# Substitutions in a nanobody against a Streptomyces killer toxin-like beta/gamma crystallin domain

The target is the Streptomyces killer toxin-like beta/gamma crystallin domain-containing protein from Spongiactinospora rosea.

Target sequence: MGAAAAALTVLVAMPATPAHATNAVKCPSWVYSEYLEFHNDYRVCFANGGALSVAIYGVHTVWSGNNRVRYAFQRNIGSPVEWGQIDRKNGVAYHQPRIHKITAIQVW

Starting nanobody, numbered sequentially along the chain: EVQLVESGGGLVQAGGSLGLSCSASGLTFSINVMGWYRQAPGKQREFVARIYPSGYTNYADTVKGRFTISRDNAKNTVYLQMNSLKPEDTAVYYCSSNDRYGNEYWGQGTLVTVSS

A model of the two together, with the target as the first chain:
Amino acid sequence: MGAAAAALTVLVAMPATPAHATNAVKCPSWVYSEYLEFHNDYRVCFANGGALSVAIYGVHTVWSGNNRVRYAFQRNIGSPVEWGQIDRKNGVAYHQPRIHKITAIQVW
Amino acid sequence: EVQLVESGGGLVQAGGSLGLSCSASGLTFSINVMGWYRQAPGKQREFVARIYPSGYTNYADTVKGRFTISRDNAKNTVYLQMNSLKPEDTAVYYCSSNDRYGNEYWGQGTLVTVSS
Repeated sequence: MGAAAAALTVLVAMPATPAHATNAVKCPSWVYSEYLEFHNDYRVCFANGGALSVAIYGVHTVWSGNNRVRYAFQRNIGSPVEWGQIDRKNGVAYHQPRIHKITAIQVW
Repeated sequence: EVQLVESGGGLVQAGGSLGLSCSASGLTFSINVMGWYRQAPGKQREFVARIYPSGYTNYADTVKGRFTISRDNAKNTVYLQMNSLKPEDTAVYYCSSNDRYGNEYWGQGTLVTVSS
């Protein structure tokens, strides 16, 4: 029975991801690129598959680029975690009103 | 064929205002991200403003509080209201559109000259 290790692994997911894991990249000046994009007052872009703990606030649009993605988020401050998903390349998901915080992403 | 046509450019005194518009055809306007970019002589094209299908907007720091982007989906038109204009706003302003497939479209541009 190793249930406690799984919980700690999720918390420790704040450390750096494995080699060839999802990493932040500079967003191109134009939108809907080949990268995974989270759109808020800025944009946050990611390359490569993998999992990553994040803190991305105020997202209203998610673009999958050349990826498929699941993302954990809180709708409002203090809300339970929900999961969003784009199960195709070149897919878009809208959040209206914008969500409070994305806490984790899984990319493939 | 996709066409983006800017209009409204011209000469204006510093501190003045100018409204640009961009009419779009040949694309599904209501689901595209629309934007404005500008290019001053000898400089690279830079982002100015963007408006999403949802109505959310982004602005370059240099124009926040002075410029307002808006869209009218019924007229397939995106607008840029430019207030408190400065000589450094002088540039050719380009309309842009991005569809859900990642395609990017540009207009031919409209010149804005802000004199001091």

All structures and binding outcomes here were computed, and none has been tested by experiment.

## Round 1: Y56→R and N58→Q

With Y56→R and N58→Q in CDR2, the nanobody came out far behind the starting design in the prediction. Y56 had packed against target H60, Q96 and R98, while N58 hydrogen-bonded to the target backbone at N40 and D41. The variant had no reliable placement, perhaps because arginine repelled target R98 or the longer glutamine overshot its partners. The starting design remained the incumbent.

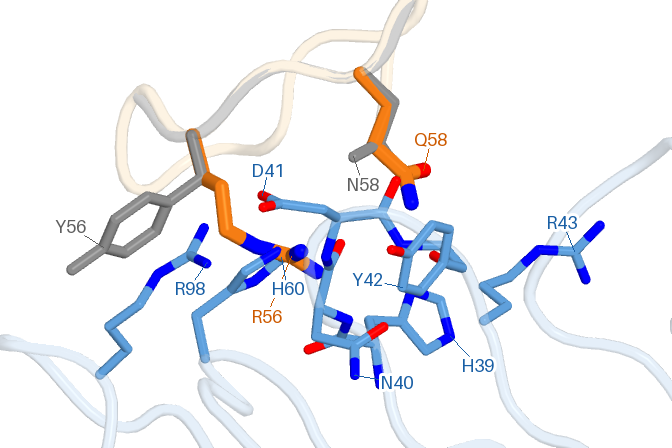
Y56→R and N58→Q overlaid on the earlier pose near target N40, D41, H60 and R98, with old side chains gray, new ones orange and target residues blue. Dashes in these pictures mark polar contacts in a single prediction; the description keeps to bonds found in a majority of the models.

## Round 2: V33→I, Y56→W and D99→N

V33→I in CDR1, Y56→W in CDR2 and D99→N in CDR3 came out ahead in the prediction and were all carried forward. The pose shifted, and binder position 33 moved from target V31 and Y32 to W30 and W63, whose rings suit a greasy side chain. W56 still packed on target H60 and R98, but hydrogen-bonded to H60 instead of the R98 backbone. N99, like D99, only grazed the target.

Binder Y52, S54 and N98 gained packing on target T61, Y94 and W30, respectively, while Y37 and R50 lost their hydrogen bonds to the target S29 backbone. No single substitution could be credited.

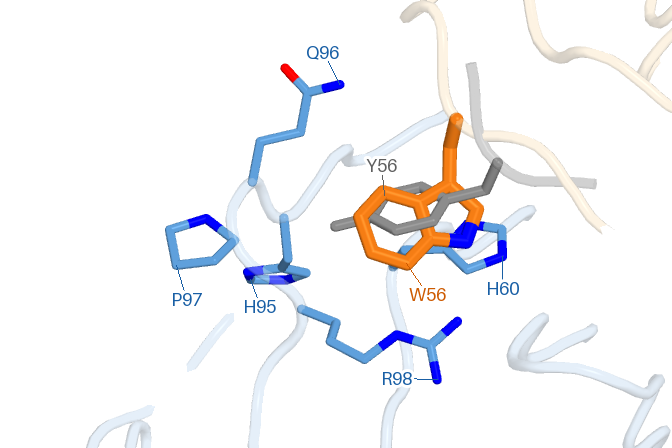
Y56→W beside target H60, Q96 and R98.

## Round 3: I33→V, S54→D and W56→Y

The prediction put I33→V, S54→D and W56→Y far behind the incumbent. Two of these restored starting residues, and no convincing complex emerged. Binder S54 had rested against target Y94, with its backbone bonded to Q96. An aspartate there may have been costly to strip of water, though the reversions could also have been responsible.

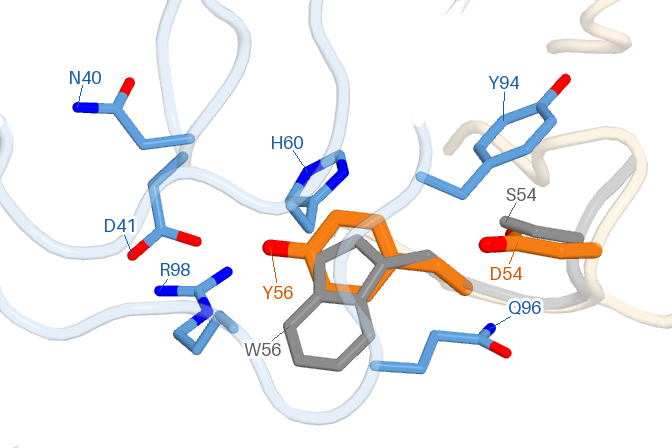
W56→Y and S54→D overlaid on the earlier pose near target H60, Y94, Q96 and R98.

## Round 4: I33→F, Y52→H and R100→P

Combining I33→F, Y52→H and R100→P left the design far behind in the prediction, without a dependable pose. In CDR2, Y52 had hydrogen-bonded to target H39 and packed on H39, H60 and T61. In CDR3, R100 had lain along target W63, N90, G91 and V92 and bonded to the N90 backbone. Histidine lacks tyrosine's reach, proline cannot donate a hydrogen bond, and phenylalanine may have crowded the target's tryptophans.

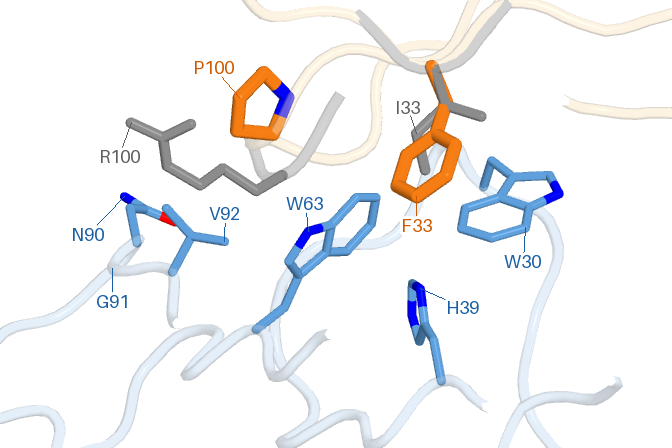
R100→P and I33→F overlaid on the earlier pose near target W30, W63, N90 and V92.

## Round 5: R50→L, Y52→W and R100→K

R50→L, Y52→W and R100→K came out far behind in the prediction, with the binding mode unresolved. Binder R50 had only brushed target W30, so the other positions had more to lose. Tryptophan lacks the hydroxyl of Y52, and lysine keeps the charge of R100 but not the flat guanidinium group, which suits packing against rings like target W63.

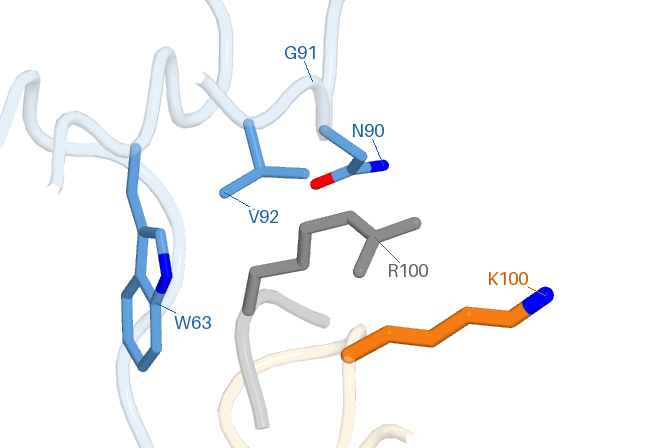
R100→K overlaid on the earlier pose beside target W63, N90, G91 and V92.

## Round 6: I33→T, S54→G and Y101→G

I33→T, S54→G and Y101→G also fell far behind in the prediction. The old side chains had packed on target W30 and W63, on Y94, and on N90, respectively. Smaller replacements plausibly removed that packing, and the glycines may have loosened CDR2 and CDR3. The variant's position was too uncertain to tell.

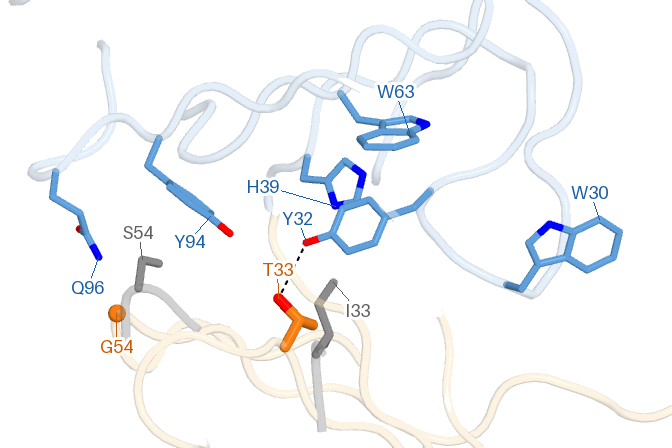
I33→T and S54→G near target W30, W63, Y94 and Q96.

## Round 7: Y52→N, P53→R and N103→R

After Y52→N, P53→R and N103→R, the nanobody came out far behind in the prediction and had no credible pose. Asparagine could hardly reproduce the ring packing of Y52 around target H39 and H60. Binder P53 had just skimmed target Y94, though it may have shaped CDR2, and N103 had made no lasting contact.

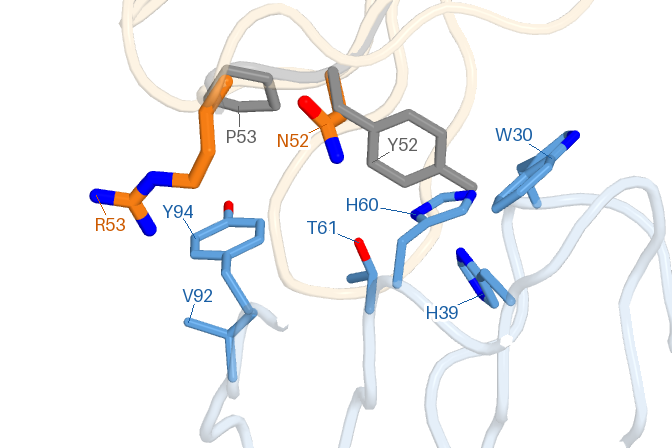
Y52→N and P53→R overlaid on the earlier pose near target H39, H60, T61 and Y94.

## Round 8: R50→T, Y101→H and G102→L

For R50→T, Y101→H and G102→L, the predicted result was far behind the incumbent, with no trustworthy placement. Binder G102 had passed lightly over target W30 through S33, where leucine may not have fitted. Histidine also offered a smaller ring than Y101 to target N90, while R50 had little contact to lose.

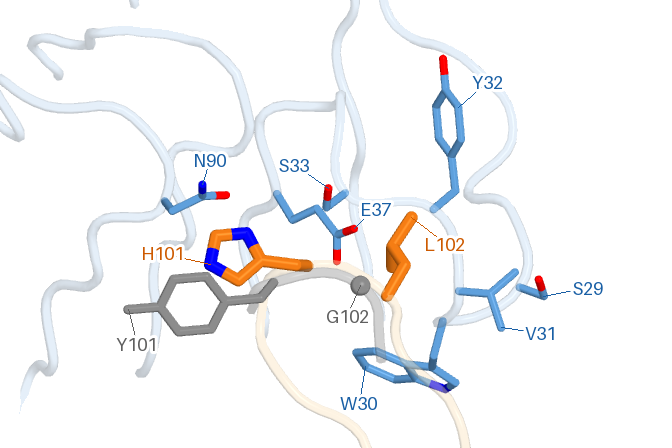
G102→L and Y101→H overlaid on the earlier pose near target W30, V31, Y32, S33 and N90.

## Round 9: I33→P and E104→Y

The pair I33→P and E104→Y landed far behind in the prediction, its pose uncertain. Proline may have distorted the backbone that presented I33 to target W30 and W63. In CDR3, E104 had packed on target V31, a contact that gave no obvious reason to rule out tyrosine.

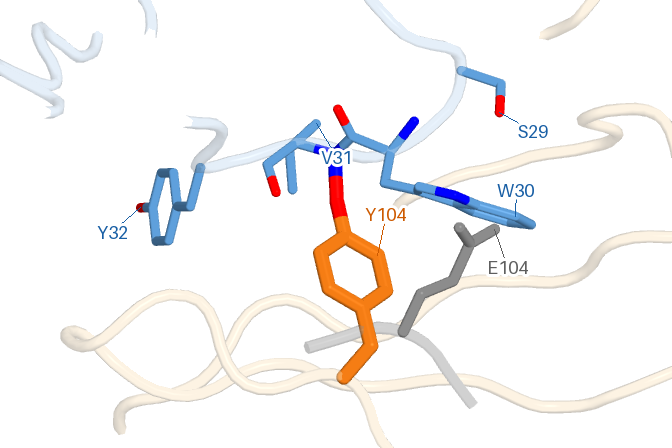
E104→Y beside target S29, W30, V31 and Y32.

## Round 10: N58→D, G102→R and E104→D

Together, N58→D, G102→R and E104→D came out far behind in the prediction, and no clear binding mode remained. Binder N58 had been in faint contact with target N40, D41 and H60, so aspartate risked repelling D41. Arginine added bulk at position 102, and the shorter D104 may have fallen short of target V31.

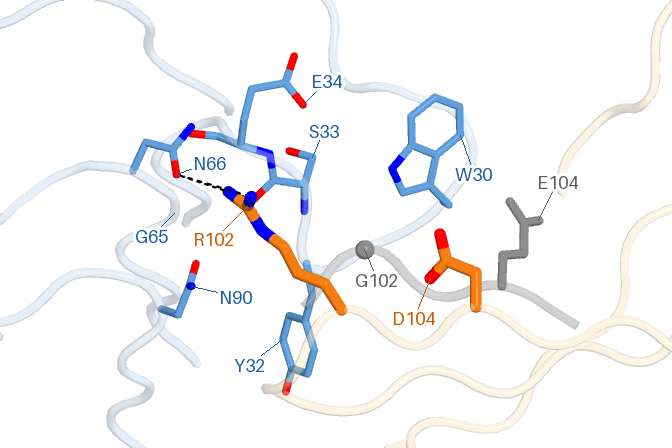
G102→R and E104→D near target W30, Y32, S33 and E34.

## Round 11: W56→S and N98→H

W56→S in CDR2 and N98→H in CDR3 came out ahead in the prediction, giving a new incumbent. S56 still packed on target H60, without the tryptophan's hydrogen bond or its packing on target R98. Its neighbors compensated: the binder's T57 backbone bonded to target R98, and N58 bonded to H60 and packed on D41.

The smaller residue may have let CDR2 settle closer. Binder H98 kept the contact with target W30, now offering a ring, so either substitution could have contributed.

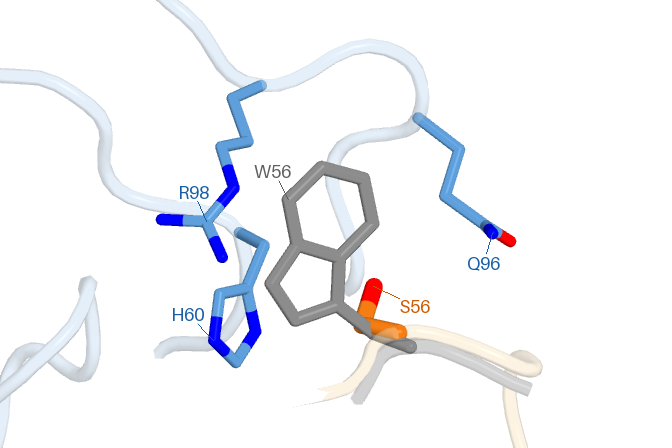
W56→S beside target H60, Q96 and R98.

## Round 12: Y52→R and S56→Y

With Y52→R and S56→Y, the design dropped far behind in the prediction and lacked a reliable pose. Arginine replaced the ring nestled against target H39, H60 and T61 with a flexible cation. Tyrosine at 56 had been accommodated in the starting design, so its bulk beside target H60 was an incomplete explanation.

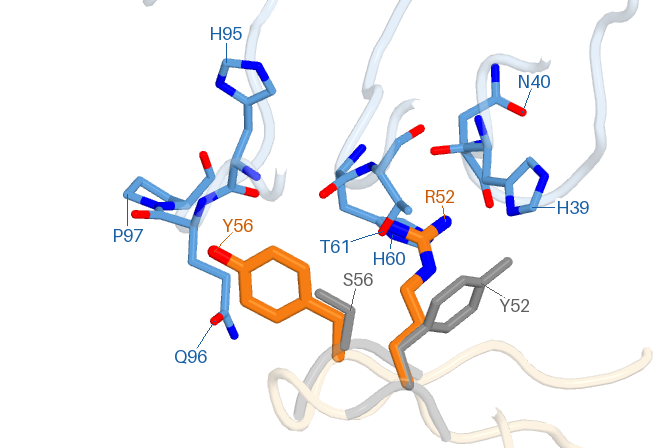
Y52→R and S56→Y overlaid on the earlier pose near target H39, H60, T61 and Q96.

## Round 13: S54→G, S56→G and Y101→R

The prediction placed S54→G, S56→G and Y101→R far behind, without settling on a complex. The serines had packed on target Y94 and H60, and glycines may have left CDR2 too flexible. Binder Y101 also gave up its ring against target N90.

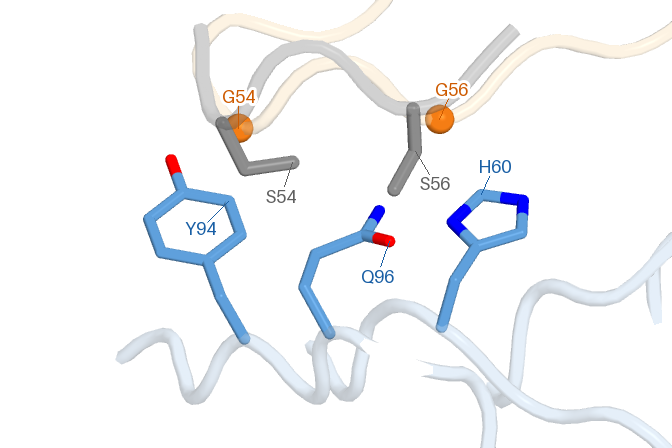
S54→G and S56→G beside target H60, Y94 and Q96.

## Round 14: I33→V and Y52→L

I33→V with Y52→L came out far behind in the prediction, with no convincing placement. Valine offered less surface to target W30 and W63, and leucine's side chain could not hydrogen-bond to target H39. Every replacement of Y52 had fared badly, but always alongside other substitutions.

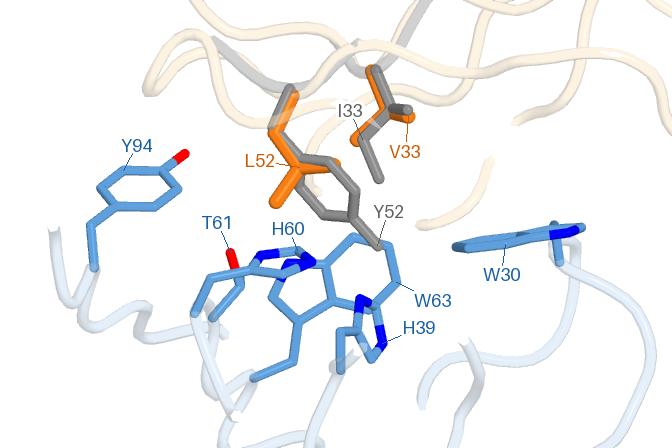
Y52→L and I33→V overlaid on the earlier pose near target W30, H39, H60 and W63.

## Round 15: I33→V, N58→S and H98→L

I33→V, N58→S and H98→L trailed far behind in the prediction, leaving the pose in doubt. Binder N58 had bonded to target H60 and the N40 backbone, a span probably too wide for serine. The other substitutions both altered residues packed against target W30.

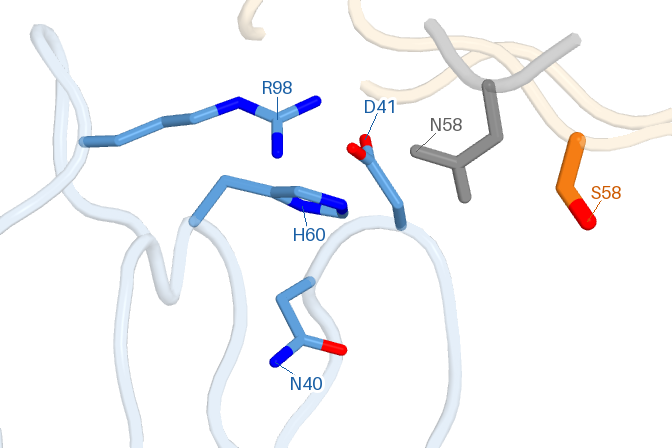
N58→S beside target N40, D41, H60 and R98.

## Round 16: S54→Q and G102→N

S54→Q and G102→N came out behind in the prediction and were not kept. Q54 preserved the packing on target Y94 and the backbone bond to Q96, while N102 only brushed target Y32. Binder N103 gained packing on target V31 and a bond to the Y32 backbone, and E104 traded its V31 packing for a backbone bond with target W30. Binder N58 lost its bond to target H60, which may have helped outweigh the gains.

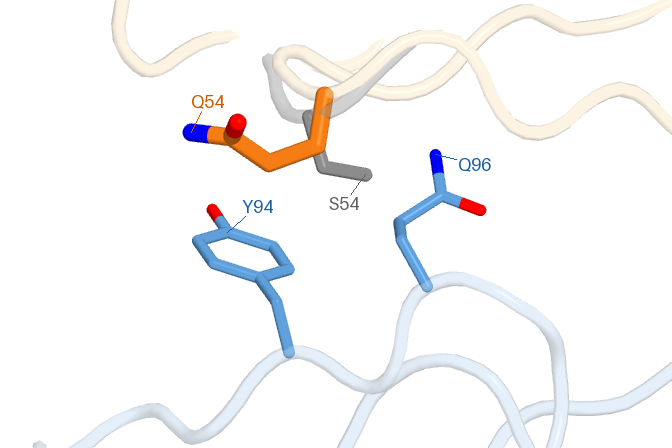
S54→Q beside target Y94 and Q96.

## Round 17: S56→G and E104→G

S56→G and E104→G came out far behind in the prediction, with no dependable pose. Glycines removed the side chains that had touched target H60 and V31, and may have loosened both loops.

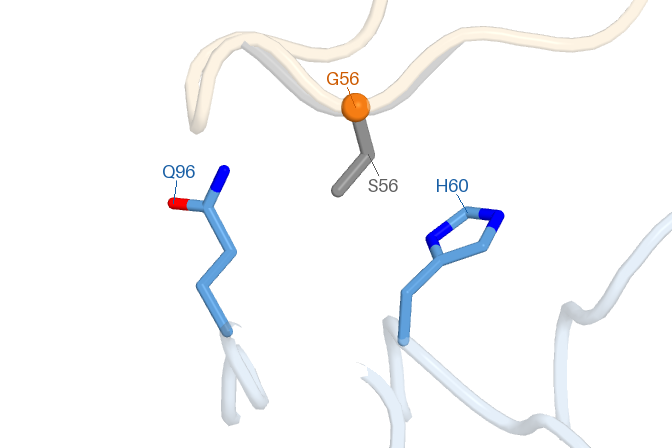
S56→G overlaid on the earlier pose beside target H60 and Q96.

## The resulting design

The round 11 design was the best overall, carrying V33→I, Y56→S, N98→H and D99→N relative to the start. It came out far ahead of the starting nanobody in the prediction, with moderate confidence in its interface.

Final sequence: EVQLVESGGGLVQAGGSLGLSCSASGLTFSINIMGWYRQAPGKQREFVARIYPSGSTNYADTVKGRFTISRDNAKNTVYLQMNSLKPEDTAVYYCSSHNRYGNEYWGQGTLVTVSS

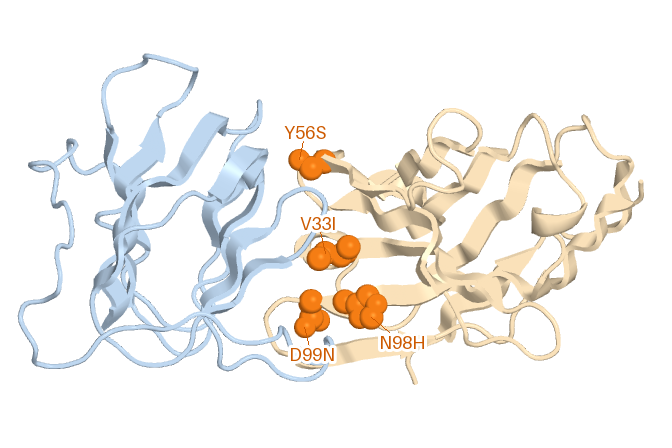
The final complex, with the target pale blue, the binder pale orange and side chains that differ from the start as orange spheres.

## What this target wants from a binder

Because substitutions were always combined, preferences at single positions are inferences. The predictions favor a medium-sized hydrophobe, I33, against target W30 and W63, with binder H98 and R50 also covering W30. In CDR2 they favor Y52's ring and hydroxyl at target H39, H60 and T61, small serines at 54 and 56 against target Y94 and H60, and N58's amide between target N40 and H60. In CDR3 they favor R100 along target W63 and V92, despite the like charge of target R88 nearby, with Y101 on target N90 and E104 on target V31.

The predictions argue against replacing I33, Y52 or R100, putting glycine at 54, 56, 101 or 104, and enlarging G102. Charges facing their like, such as arginine at 56 near target R98 or aspartate at 58 near target D41, also appear best avoided.